# Editing a minibinder against a DUF6265 domain-containing protein

The starting design is an 80-residue helical minibinder. Its N-terminal loop stretches across the target's β-strands, its first helix lies alongside, and its third helix touches a target loop. The target is a DUF6265 domain-containing protein from an Alphaproteobacteria bacterium.

Target sequence: MLRLLLAAMIAIAWVPARADIAPPPDPWTLMDMLEGHWRSQDKGRTVDEVWLGPEGTLMVGMSRTTEGLSQQFEYLRIERRKSGIVYIASPQGRNTTEFTLTQWSSASLRFENEQNDWPQIVNYRRTSDTTLEAEVSGKDKGKERGLTFRWTKVK

Starting binder: VPYLDYGPDSPAAGLSIDQQFEMIRGANEAAERIEAEGPEARPAIVDEAIEKYAKDFSPEEQEAGRAFINELLDKHRDAQ

All structures and changes in binding described here are computed predictions, not experimental observations. Each round makes substitutions in the best design so far and is judged against it.

## Round 1: D5E/S16Q/A27K

D5E/S16Q/A27K is predicted to be very harmful. Originally, binder D5 forms a salt bridge with target R94, S16 rests against target R145, and A27 grazes target L69. The variant has no reliable pose, so its contacts cannot explain the result.

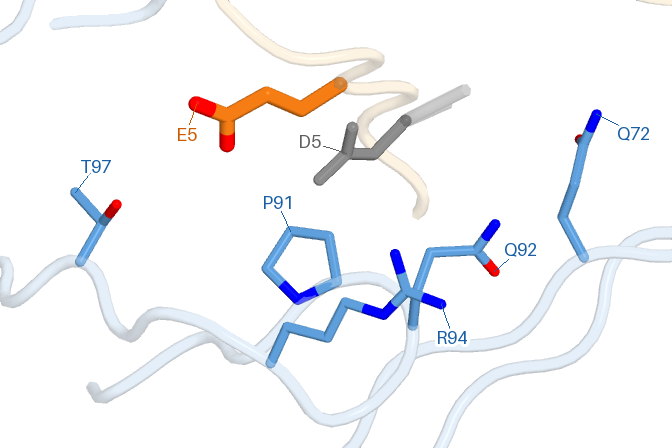
D5E near target Q72, P91 and R94, with the old side chain in gray, the new one in orange and target residues in blue. Only one of the repeated predictions is pictured each time, with dashes for its possible hydrogen bonds; the text goes by what most predictions agree on, which may be fewer bonds.

## Round 2: N28Y/L73F

With N28Y/L73F, the modelled interface deteriorates sharply. Binder N28 had hydrogen-bonded to the backbone of target E67 and L69, while L73 only brushed L69. Tyrosine may be too bulky to replace that small amide, but the new pose is too uncertain to tell.

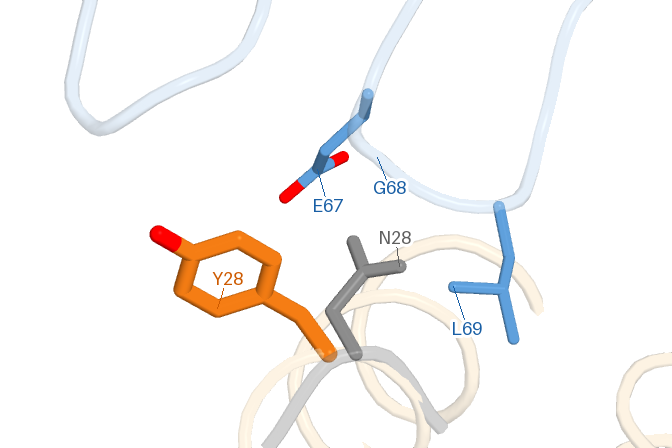
N28Y laid onto the earlier design's pose, beside target E67, G68 and L69.

## Round 3: P2L/D18G

P2L/D18G is expected to hurt. Binder position 2 gives up packing against target V47, F149 and W151 for a backbone hydrogen bond to E74. Glycine 18 bonds to target D140 through its backbone but loses the salt bridge to R145. New polar contacts, here and elsewhere, apparently fail to cover the losses.

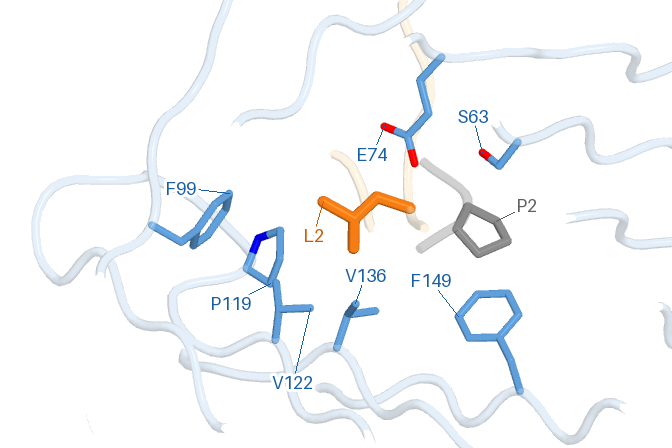
P2L with target S63, E74 and F149.

## Round 4: P2V/Y3I

P2V/Y3I is predicted to be harmless, though no better, and is not kept. Binder V2 leaves the aromatic residues for target S63, R64, T65 and E74. I3 retains target P119 and swaps P91 for W118. The exchanges seem roughly to balance.

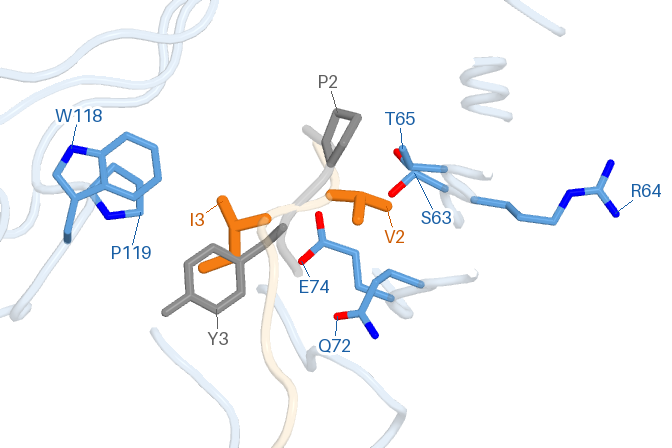
P2V/Y3I among target S63, T65, E74, W118 and P119.

## Round 5: V1E/I24V

The modelled interface deteriorates badly with V1E/I24V, and no dependable pose emerges. Binder V1 had nestled among target V122, Y124, A134, V136 and F149, while I24 lay against E67 and S70. A carboxylate plausibly suits that greasy pocket poorly, although the shorter side chain at 24 could also matter.

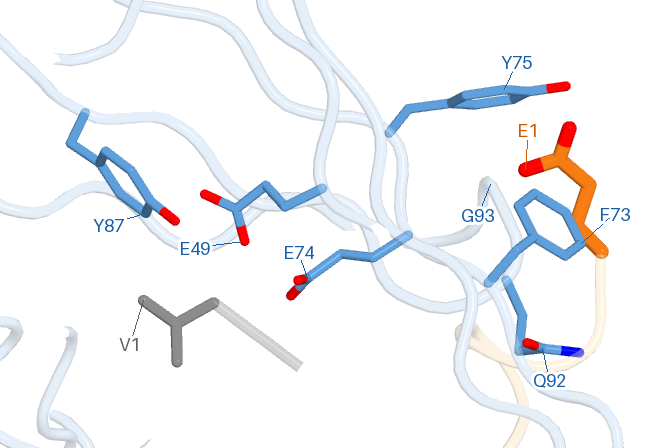
V1E laid onto the earlier design's pose, with target E49, E74 and Y87.

## Round 6: Y3R/D5E

Y3R/D5E is predicted to be harmful. Binder R3 keeps the tyrosine's packing and adds a salt bridge to target E74 and a hydrogen bond to T97. E5, however, loses the R94 salt bridge and the backbone bonds to target Q72 and R94. Keeping the negative charge may not suffice when the side chain grows longer.

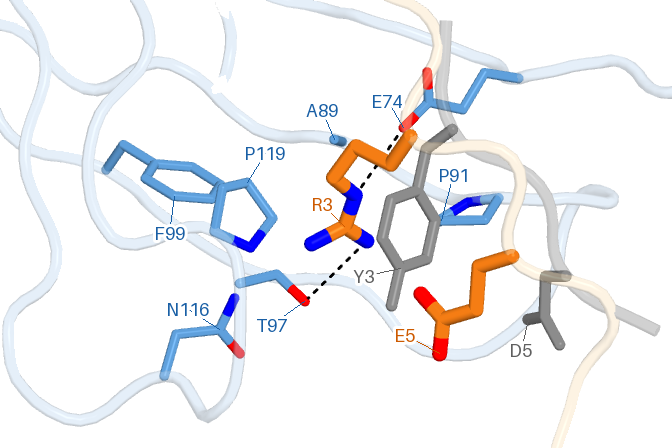
Y3R/D5E near target E74, P91, T97 and P119.

## Round 7: D5H/I17Y

D5H/I17Y is expected to hurt a great deal. Binder H5 leans on target T65 and Q72 without the aspartate's salt bridge or backbone bonds. Y17 keeps target L147 but loses W118. Both a polar anchor and hydrophobic packing suffer, and either could be responsible.

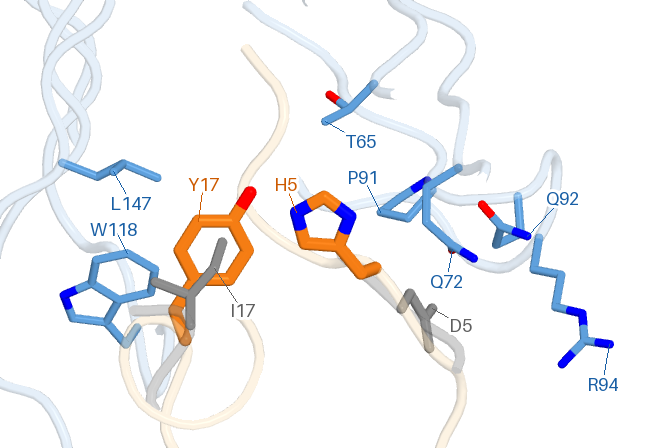
D5H/I17Y with target T65, Q72, R94, W118 and L147.

## Round 8: G7S/F21H

Under G7S/F21H, the modelled interface deteriorates. Binder S7 hydrogen-bonds to target R94, which glycine only skimmed, but D5 loses its bonds to that arginine. H21 gains a hydrogen bond to target R45 and drops the phenylalanine's contact with L147. Serine may be displacing a better partner for R94.

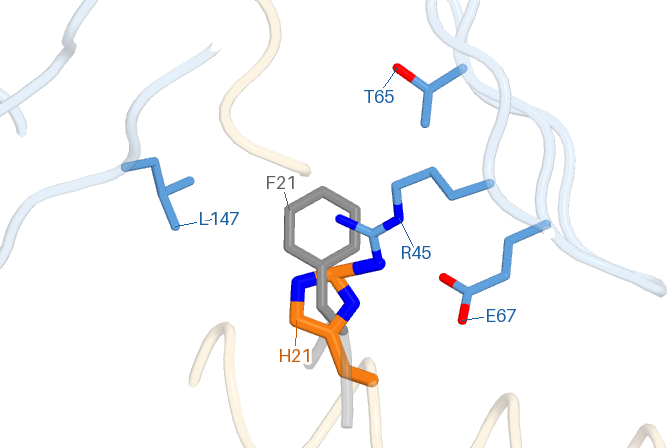
F21H beside target R45 and L147.

## Round 9: Y3I/L4P

Y3I/L4P is predicted to be helpful and becomes the best design so far. Binder I3 stays on target P119 but leaves P91, while position 4 moves from target Q72 to the hydrophobic L147. Proline may also stiffen the loop in a useful shape. Y3I brought no gain alongside P2V, which hints at a role for P4 without isolating it.

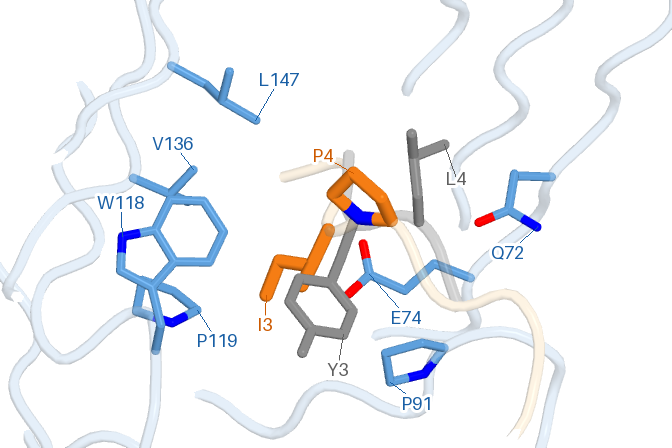
Y3I/L4P among target Q72, P91, P119 and L147.

## Round 10: Y6F/N28L

Y6F/N28L is expected to hurt severely. Binder F6 still packs against target Q72 but lacks the hydroxyl that bonded to S70. L28 stays against target G68 yet cannot reproduce asparagine's bonds to the E67 and L69 backbone. Similar shapes seem insufficient without the polar groups.

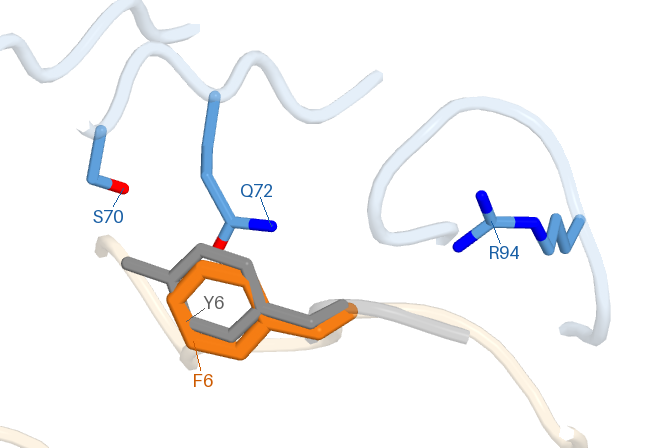
Y6F next to target S70, Q72 and R94.

## Round 11: P2W/D5S/I24H

P2W/D5S/I24H is predicted to be strongly harmful. Binder W2 keeps target F149 but shifts from V47, S63 and W151 toward Q72, E74 and L147. S5 loses the R94 salt bridge and the Q72 backbone bond. H24 trades packing for a hydrogen bond to target S70, while binder Y6 loses its own. The bulky tryptophan may unseat the loop, though the three effects cannot be separated.

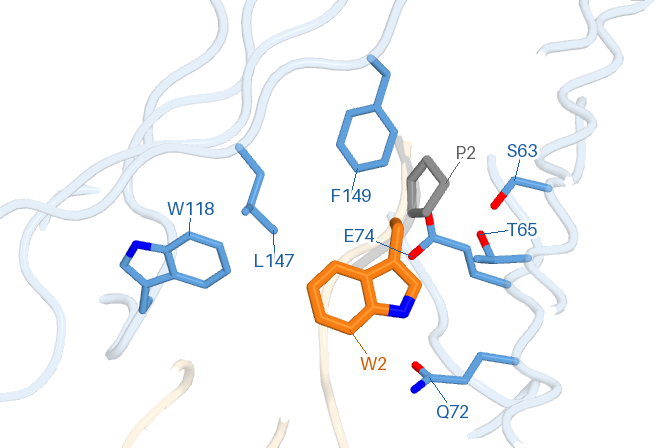
P2W among target S63, Q72, E74, L147 and F149.

## Round 12: V1P/F21A

The modelled interface improves with V1P/F21A, and both substitutions are carried forward. Binder P1 fills the valine's pocket and also touches target Y87 and W151, but forfeits the backbone bonds to E49, Y87 and Y124. A21 gives up target R45 and L147 and finds no lasting partner. Broader pocket packing might help, but the contacts do not clearly explain the gain.

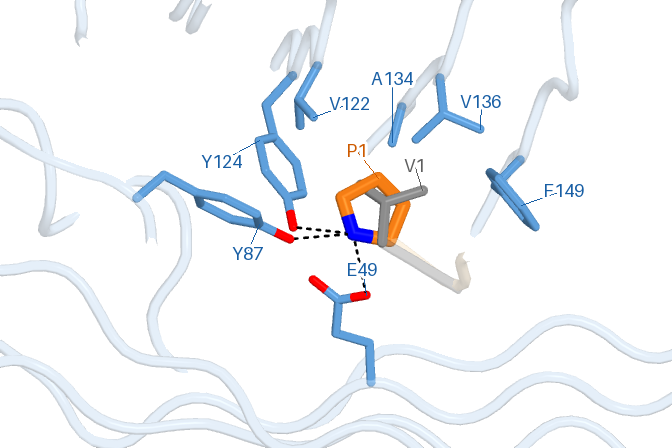
V1P with target E49, Y87, V122, Y124 and F149.

## Round 13: P1V/S16P/P39E

P1V/S16P/P39E is expected to help, giving a new best design so far. Valine returns to binder position 1 and restores the backbone bonds to target E49, Y87 and Y124. P16 settles against target K141 and R145, where serine only grazed D140 and R145, and may steady the start of the first helix. Position 39 makes no stable target contact either way. Proline at position 1 thus looks dispensable, though no single substitution can claim the gain.

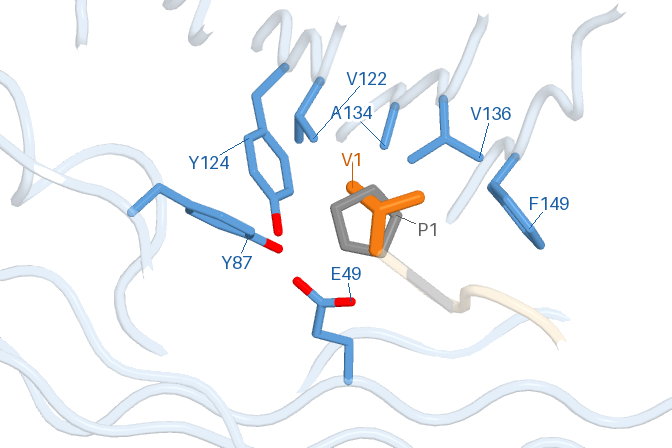
P1V with target E49, Y87, Y124, V136 and F149.

## Round 14: P4K/D18Y

With P4K/D18Y, the modelled interface deteriorates greatly. Binder K4 abandons target L147 for P91, and neighbouring D5 loses its backbone bond to target Q72. Y18 spreads over target W118, D140, R145 and L147 and hydrogen-bonds to D140, but sacrifices the R145 salt bridge. Wider coverage apparently cannot offset the lost charge pair and shifted loop.

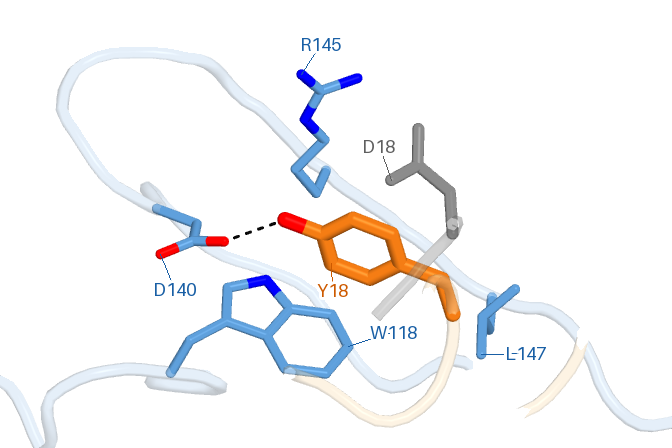
D18Y against target W118, D140, R145 and L147.

## Round 15: V1H/D5Y

V1H/D5Y is predicted to be very harmful. Binder H1 retains backbone bonds to target E49 and Y124, but packs only against F149 and W151, vacating much of the pocket. Y5 loses the R94 salt bridge, and its backbone bond moves from target Q72 to Q92. Both rings may be too large for these sites.

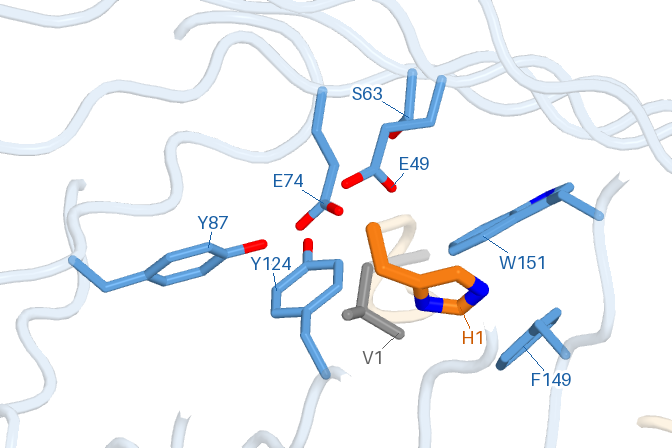
V1H near target E49, Y124, F149 and W151.

## Round 16: D5E/I17L

D5E/I17L is expected to hurt badly, conservative as it looks. Binder E5 keeps the backbone bond to target Q72 but again misses R94. L17 holds only target W118, losing R145, L147 and a backbone bond to D140, and nearby binder residues let go of target K141. Side-chain length and branching probably matter here.

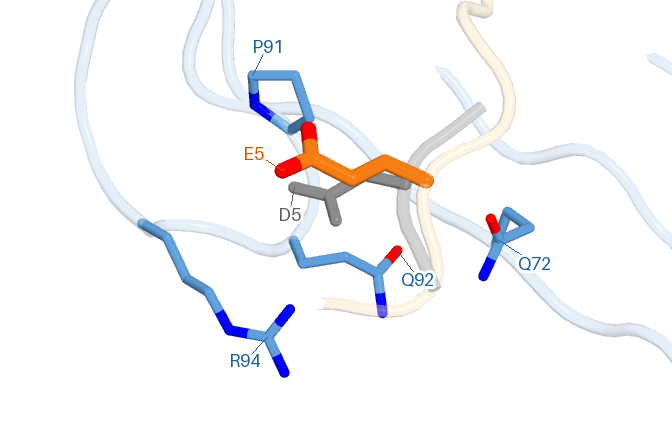
D5E with target Q72, P91, Q92 and R94.

## Round 17: I3M/G7I/L72M

The modelled interface deteriorates steeply with I3M/G7I/L72M. Binder M3 keeps target P119 but loses P91, which I3 touches in the best design so far. Position 7 grazes target Q72 instead of R94, and binder M72 stays on target L69. Binder D9 gains a salt bridge to R94, yet D5 loses target Q72, P91 and Q92. Replacing the flexible glycine may distort the loop.

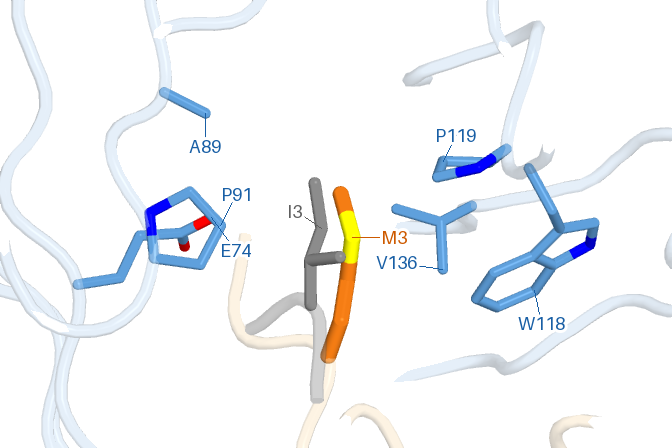
I3M near target P91, W118 and P119.

## What the target wants

The best design overall comes from round 13 and carries Y3I/L4P/S16P/F21A/P39E. Its modelled interface is confident and greatly improved over the start.

Final binder: VPIPDYGPDSPAAGLPIDQQAEMIRGANEAAERIEAEGEEARPAIVDEAIEKYAKDFSPEEQEAGRAFINELLDKHRDAQ

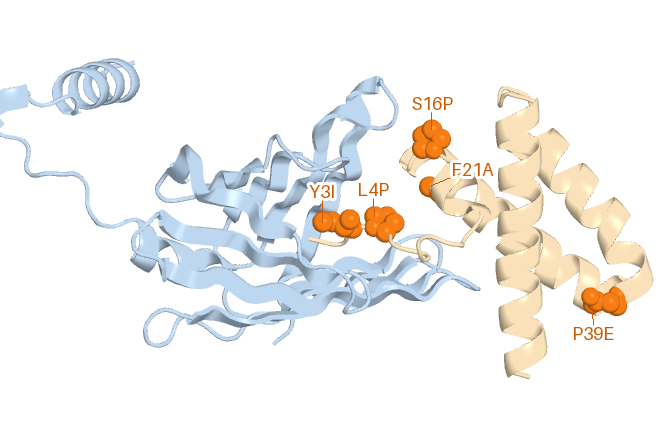
The final complex, with the target in pale blue, the binder in pale orange and side chains that differ from the start as orange spheres.

Substitutions were always tested in groups, so preferences at single positions are inferences. The predictions favor a binder anchored by its N-terminal loop. Position 1 wants a compact hydrophobic side chain, valine or proline, in the target's V122/Y124/V136/F149 pocket. Binder P2, I3 and P4 supply nonpolar packing against target F149 and W151, P91 and P119, and L147, respectively. Position 5 favors aspartate facing target R94, and position 6 a tyrosine bonding to S70.

Around the first helix, the predictions favor binder P16 against target K141, I17 against W118 and L147, and D18 paired with R145. Further along, they retain I24 on target E67 and S70 and the N28 amide on the E67/L69 backbone, while alanine suffices at 21. Binder A31, L72, L73 and H76 surround target L69.

The changes to avoid, on these predictions, are charge or aromatic bulk at position 1, bulk at 2, replacing G7, and stripping the polar groups from 6, 18 or 28. Every variant that replaced D5 is predicted to be harmful, even with glutamate, and new contacts elsewhere never made up for it.